# Designing a minibinder against dromaiocalcin-1-like

The target is a dromaiocalcin-1-like protein from the fish suborder Characoidei, or possibly one domain of it. The binder is a 72-residue minibinder.

Target sequence: MVHSPQLVLVQKNMTWEEALNYCRDTYTDLASLTSYEENALAVRKSTAAEVSHVWIGLHFVVRYWIWVDGHALEYKAWSGDEDPKCPARNLRCGALETDTNTWTHRDCGEKLNFLCYKK

Starting binder: QSFVELIHKAGGEDIPSEFLKEQLRALFGDAINVDDDDDDDDVDDISFEDLKLLVKLFRYQYYRELRRRRRQ

Backbone model:
């Protein structure tokens, strides 16, 4: 990877959609974590700020989880062994859990800190 | 009723159909529902909330692409 986007932790409590809008207005987008190294960096930034859960650009749409910035969902760090396959309607947003270095699906209306990226 | 038409009805009228087709193929791979010729049983399961999110995603990508083109 020649250029990696810069991860920015925003310590404001927003719903997933509010976080998306904030990142798209202020930086580039809600962050995608497309490698082990990017995931580890995101965990380090969040842990240093003592934040346990942060929104990232994961959303379940139709039949698949996607990165909303359009990156391919090839690298995966879900807390279970697999993508959550039938998330309840309100649990279709993904967050990074810093204690486990994994992703969990959560209620999109929950107000959390979040990661944007800046290109 | 095609996936593109649903997106247009959900608020994405400003996004060209060809751009939407490209984006849908990129996100959902070889899903046969992108083309207008086929039975659209899969589109019957799409919630309005999903459509609104897709509009937001595709509009952002479209206007970013327009800005990139103007730089060239």
């Amino acid at each position: 990877m020649v250029h990696s986007p810069q991860l920015v932790l925003v310590q404001k409590n927003m719903t997933w959609e509010e976080a998306l809008n904030y990142c798209r207005d202020t930086y580039t987008d809600l962050a995608s974590l497309t490698s082990y190294e990017e995931n580890a960096l995101a965990v380090r930034k969040s842990t240093a700020a003592e934040v346990s859960h942060v929104w990232i650009g994961l959303h379940f749409v139709v039949r698949y989880w996607i990165w909303v910035d359009g990156h391919a969902l090839e690298y995966k760090a879900w807390s279970g062994d697999e993508d959550p396959k039938c998330p309840a309607r309100n649990l279709r947003c993904g967050a990074l859990e810093t204690d486990t270095n994994t992703w969990t699906h959560r209620d999109c209306g929950e107000k959390l800190n979040f990661l944007c990226y800046k290109k | 009723q095609s996936f593109v038409e649903l997106i247009h009805k959900a608020g994405g009228e400003d996004i060209p159909s060809e751009f939407l087709k490209e984006q849908l193929r990129a996100l959902f791979g070889d899903a046969i529902n992108v083309d207008d010729d086929d039975d659209d049983d899969d589109v019957d399961d799409i919630s309005f909330e999903d459509l609104k999110l897709l509009v937001k995603l595709f509009r952002y990508q479209y206007y970013r692409e327009l800005r990139r083109r103007r730089r060239q």

The target site combines a helical stretch from E17 to R24, strand residues including T28, V61, Y64 and I66, and loop residues including V62, R63, V68 and R89.

All structures and outcomes here are computed, by comparing modelled interfaces, rather than measured. Mutations always belong to the binder. Each mutant is built on and compared with the current lead, initially the starting binder.

## Mutant 1

Q: L57, in binder helix 3, packs against target V68. Does L57N move predicted binding up, down or leave it flat?

A: Up, and this becomes the current lead. N57 still touches target V68 and adds hydrogen bonds to its backbone and to target R24. The amide probably satisfies polar groups that leucine cannot.

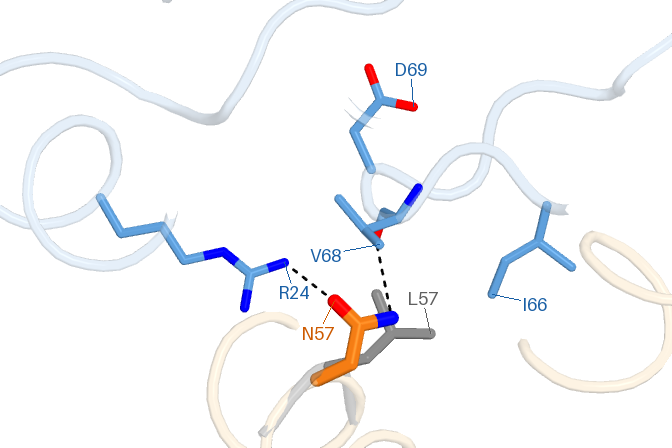
L57N beside target R24, I66, V68 and D69, with the old side chain gray, the new one orange and target residues blue. Only one of the repeated predictions is pictured each time, with dashes for its possible hydrogen bonds; the description keeps to bonds found in a majority of the models.

## Mutant 2

Q: Binder loop residue A31 rests against target Y64. What happens to predicted binding with A31K?

A: It increases, and K31 is kept. The partner is still target Y64, so the contacts offer no clear explanation, though lysine's longer chain may cover the ring better.

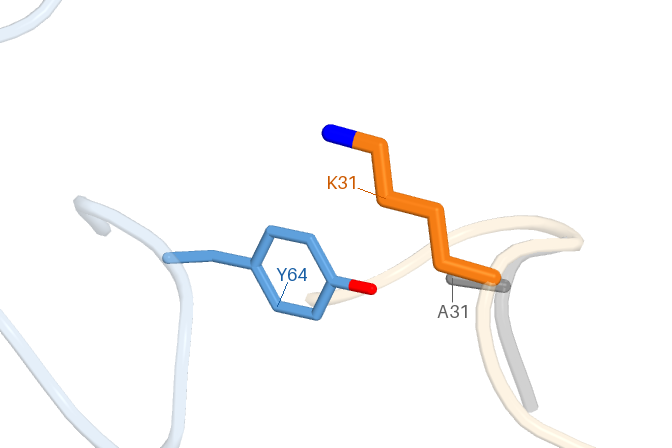
A31K beside target Y64.

## Mutant 3

Q: Binder N57 hydrogen-bonds to target R24 and the V68 backbone. Is N57L predicted to strengthen or weaken binding?

A: Weaken it, so N57 stays. Leucine only packs on target V68. Binder K56 also loses its salt bridge to target E17, and binder Q61 its hydrogen bond to target D29. The reversal supports the value of asparagine's hydrogen bonding.

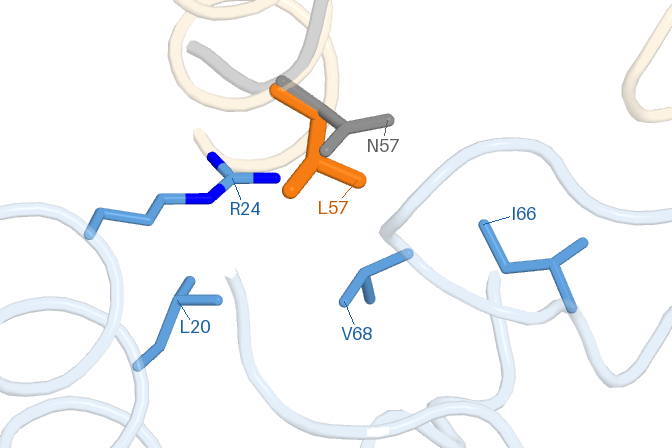
N57L beside target L20, R24, I66 and V68.

## Mutant 4

Q: Binder A26, in helix 2, grazes target G70 and A72. In helix 3, N57 bonds to target R24 and V68, and binder R64 leans on target T28. Would A26V, N57D and R64P together bind more weakly or more strongly?

A: Far more weakly, by prediction, and all are dropped. The model cannot place this binder reliably. Proline may disrupt the helix, and aspartate cannot donate a hydrogen bond as asparagine does, but no single mutation can be blamed.

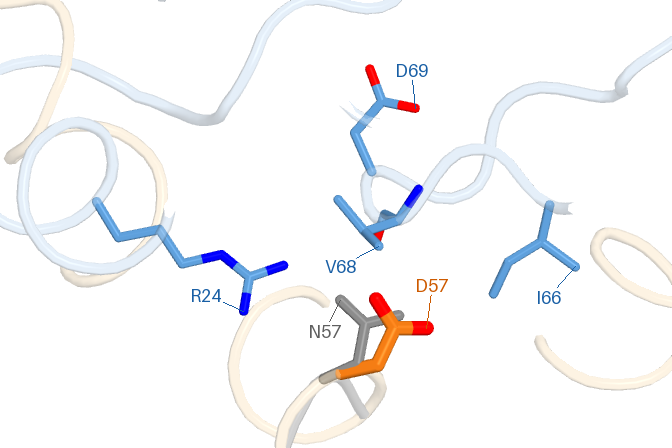
N57D laid onto the earlier design's pose, beside target R24, I66, V68 and D69.

## Mutant 5

Q: F28, in binder helix 2, packs against target Y64 and I66. Is F28K predicted to bind more strongly?

A: No, it appears to bind far more weakly and is rejected. No dependable bound arrangement emerges. Replacing an aromatic ring with a charged chain on this hydrophobic patch probably removes an anchor.

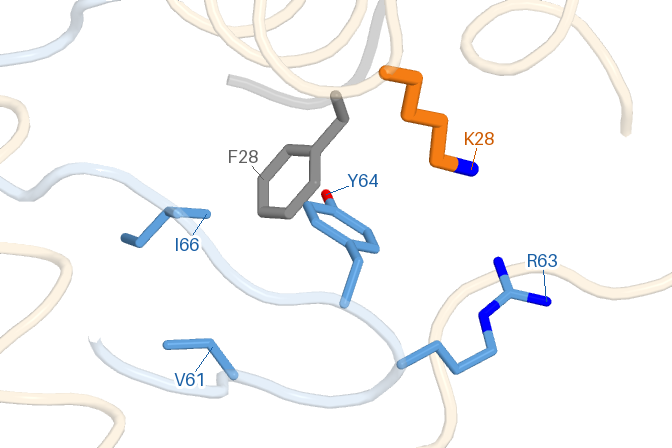
F28K beside target V61, R63, Y64 and I66.

## Mutant 6

Q: D50, in binder helix 3, touches target V61 and hydrogen-bonds to the V62 backbone. Up, down or flat: predicted binding after D50L?

A: Down, so D50 stays. Leucine keeps the V61 contact but cannot make the backbone bond, a loss that extra packing elsewhere apparently fails to offset.

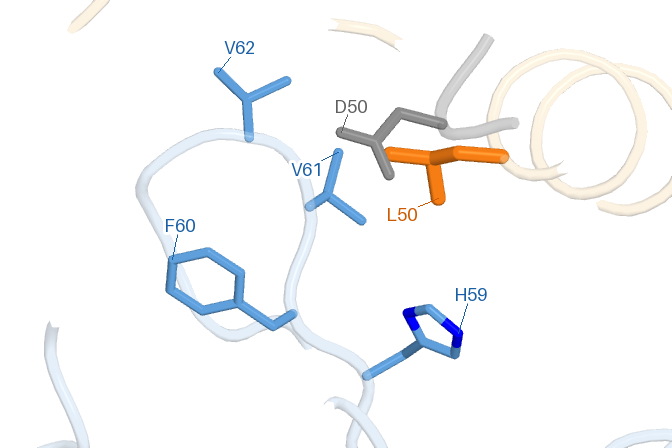
D50L beside target H59, F60, V61 and V62.

## Mutant 7

Q: Binder A26 skims target G70 and A72, while binder K31 lies against target Y64. Do A26Q and K31R send predicted binding up, down or leave it flat?

A: Flat, and neither is kept. Q26 packs on target G70 and hydrogen-bonds to its backbone, while R31 retains the Y64 contact. A new hydrogen bond need not bring a net gain.

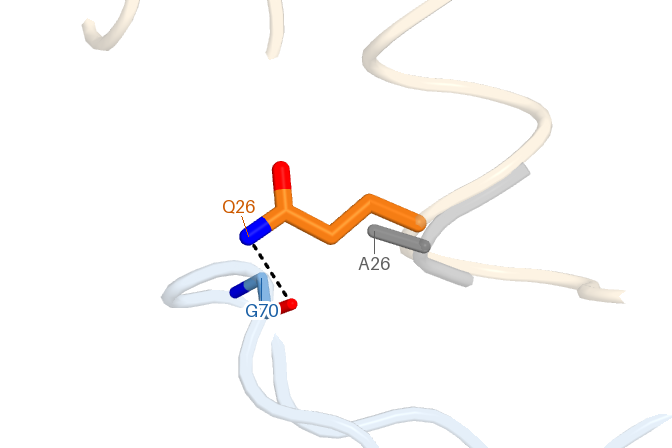
A26Q beside target G70.

## Mutant 8

Q: Binder F28 packs on target Y64 and I66, and Q61, in binder helix 3, hydrogen-bonds to target D29. What happens to predicted binding with F28Y and Q61H?

A: It increases, and both join the current lead. Y28 keeps the ring's contacts, reaches target V62 and hydrogen-bonds to the V61 backbone. H61 trades target D29 for a bond to the V68 backbone and packing on D69. Both rings combine packing with polar bonding, a plausible benefit, but their contributions cannot be separated.

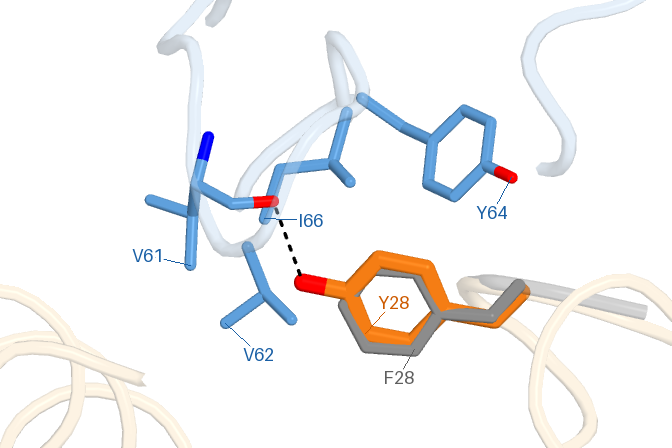
F28Y beside target V61, V62, Y64 and I66.

## Mutant 9

Q: Binder A26 brushes target G70 and A72, and binder loop residue D42 forms a salt bridge with target R63. Are A26L and D42Y predicted to strengthen or weaken binding?

A: Weaken it greatly, so both are discarded. L26 only grazes target G70, and Y42 has no lasting partner. The lost salt bridge is a likely cause, although A26L may contribute.

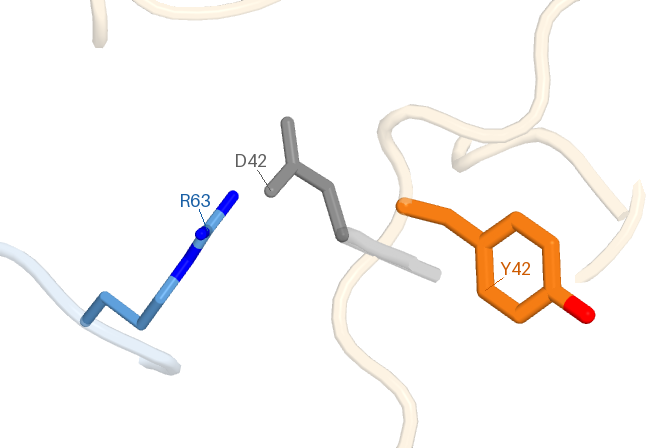
D42Y beside target R63.

## Mutant 10

Q: Binder loop residue D38 makes no consistent target contact. Would D38G bind more weakly or more strongly?

A: Probably neither. Predicted binding is roughly equal, and D38 stays. Glycine also has no steady partner, suggesting that this position matters little to the interface.

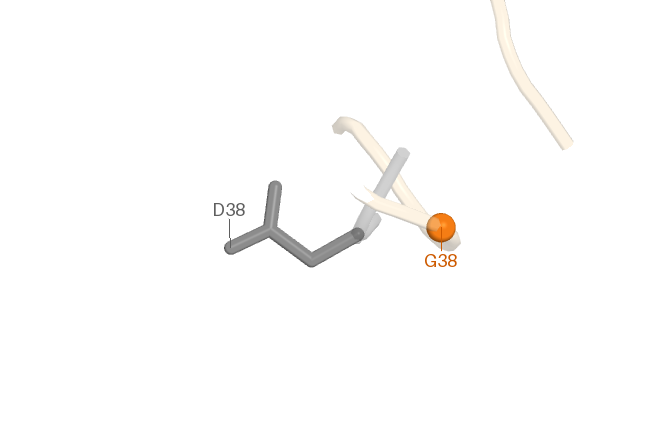
D38G, with no target residue close enough to draw.

## Mutant 11

Q: L27, in binder helix 2, packs against target I66 and G70. Is L27A predicted to bind more strongly?

A: No, it appears comparable, and the current lead stands. Alanine loses target G70 but still touches I66, so leucine's bulk seems dispensable. Binder K31 now sits near the like-charged target K76.

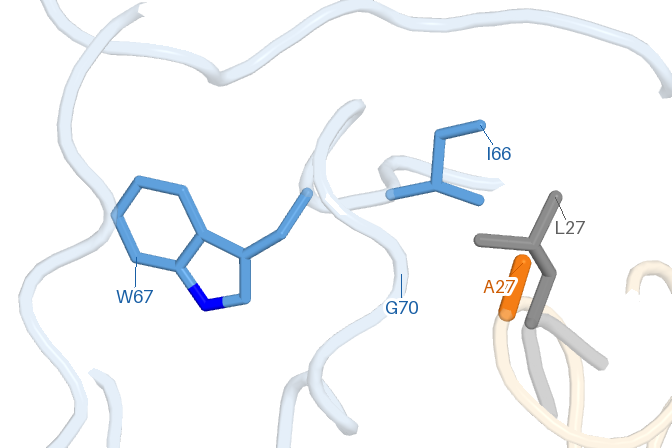
L27A beside target I66, W67 and G70.

## Mutant 12

Q: Binder L27 touches target I66 and G70, whereas L20 in binder helix 2 and D40 in a binder loop have no steady partners. Up, down or flat: predicted binding after L20I, L27A and D40N?

A: Up, and all three are carried forward. A27 touches target I66, I20 and N40 still lack partners, and binder Y28 gains packing on target V61. L27A alone made little difference, so the other mutations or the combination may be responsible. The contacts do not settle why.

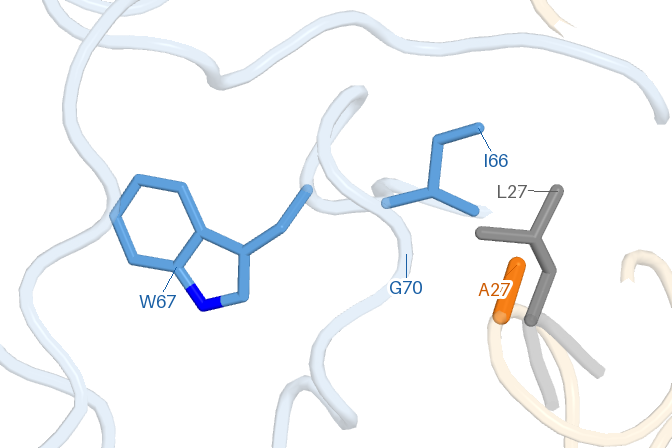
L27A beside target I66, W67 and G70.

## Mutant 13

Q: E49, in binder helix 3, forms a salt bridge with target R89. Does E49R move predicted binding up, down or leave it flat?

A: Down, so E49 stays. R49 finds no stable contact, and binder L53 loses its packing on target H59. Reversing the charge probably turns attraction to target R89 into repulsion.

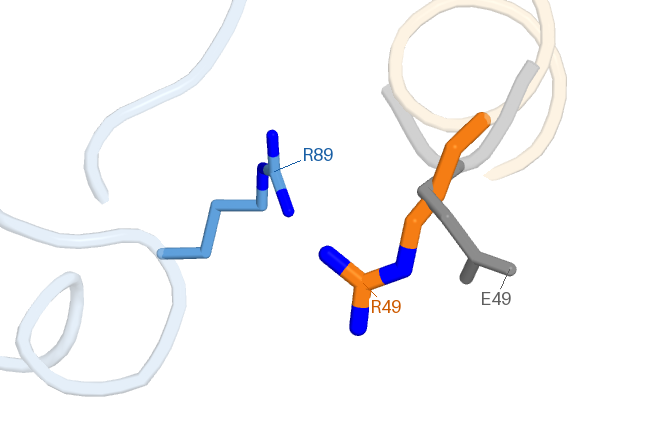
E49R beside target R89.

## Mutant 14

Q: Neither S17 in binder helix 2 nor V43 in a binder loop consistently touches the target. What happens to predicted binding with S17A and V43A?

A: It stays put, and neither is adopted. The alanines also lack steady contacts. Binder D42 loses a backbone hydrogen bond to target R63, apparently at little cost.

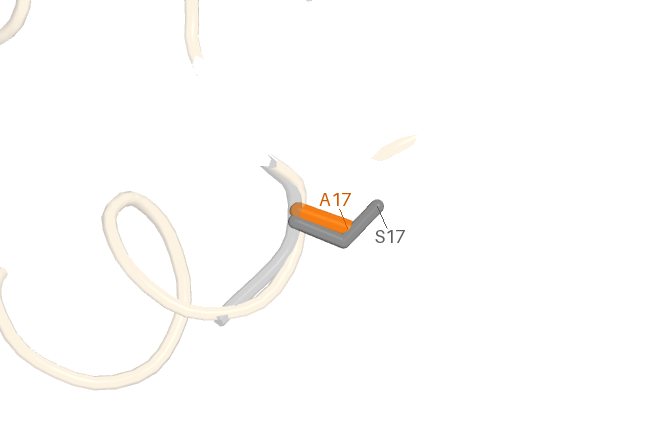
S17A, with no target residue close enough to draw.

## Mutant 15

Q: F48, in binder helix 3, has no regular target partner. Is F48Y predicted to strengthen or weaken binding?

A: Neither. Predicted binding stays about the same, and F48 remains. Tyrosine also makes no steady contact, so its hydroxyl presumably has nothing on the target to bond with.

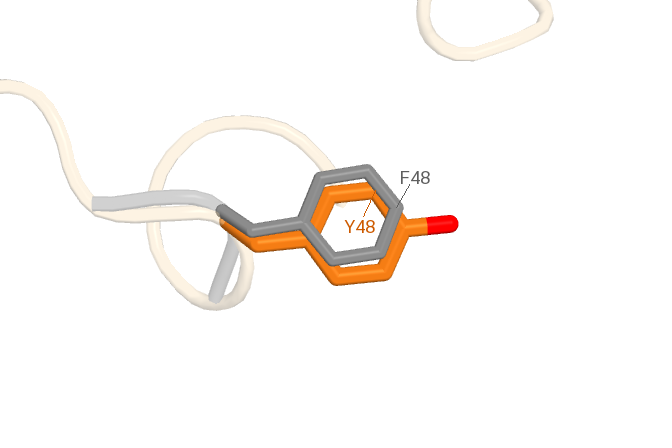
F48Y, with no target residue close enough to draw.

## Mutant 16

Q: Binder loop residue E13 makes no lasting target contact. Would E13K bind more weakly or more strongly?

A: Probably neither. The prediction is roughly equal, and E13 stays. Lysine gains no partner, and charge reversal seems tolerated where there is no salt bridge across the interface to break.

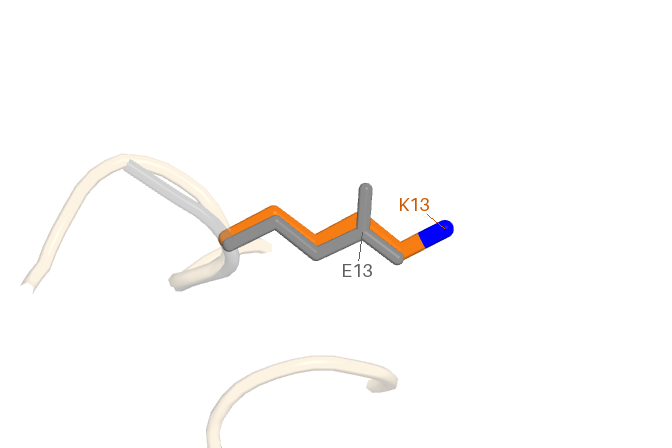
E13K, with no target residue close enough to draw.

## The resulting design

The best design is mutant 12, which carries L20I, L27A, F28Y, A31K, D40N, L57N and Q61H. It is predicted to bind far better than the starting binder, with a confidently modelled interface.

Final binder: QSFVELIHKAGGEDIPSEFIKEQLRAAYGDKINVDDDDDNDDVDDISFEDLKLLVKNFRYHYYRELRRRRRQ

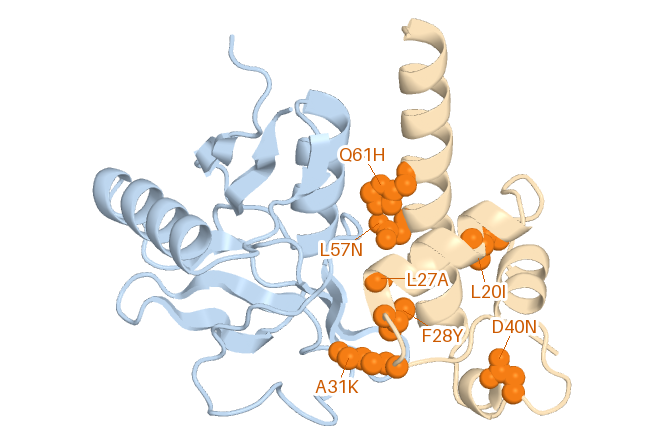
The final complex, with the target pale blue, the binder pale orange and side chains that differ from the start as orange spheres.

## What this target wants

The predictions favor an aromatic anchor at binder position 28, against the hydrophobic patch of target V61, V62, Y64 and I66. Binder F3, I32, I46, L53 and L54 add packing around it. Lysine is preferred to alanine at binder position 31, while alanine suffices at 27.

Around that patch, they favor polar side chains that meet the target's backbone: binder D50 at target V62, and binder N57 at target V68 and R24. Binder Y28 and H61, favored as a pair, bond to backbone too. Acids suit binder positions 49 and, less certainly, 42, opposite target R89 and R63. Binder K56 and Y60 hold the target's helix at E17, N21 and R24.

The predictions argue against lysine at binder position 28, leucine at 50 or 57, and arginine at 49. They also strongly disfavor A26V with N57D and R64P, and A26L with D42Y.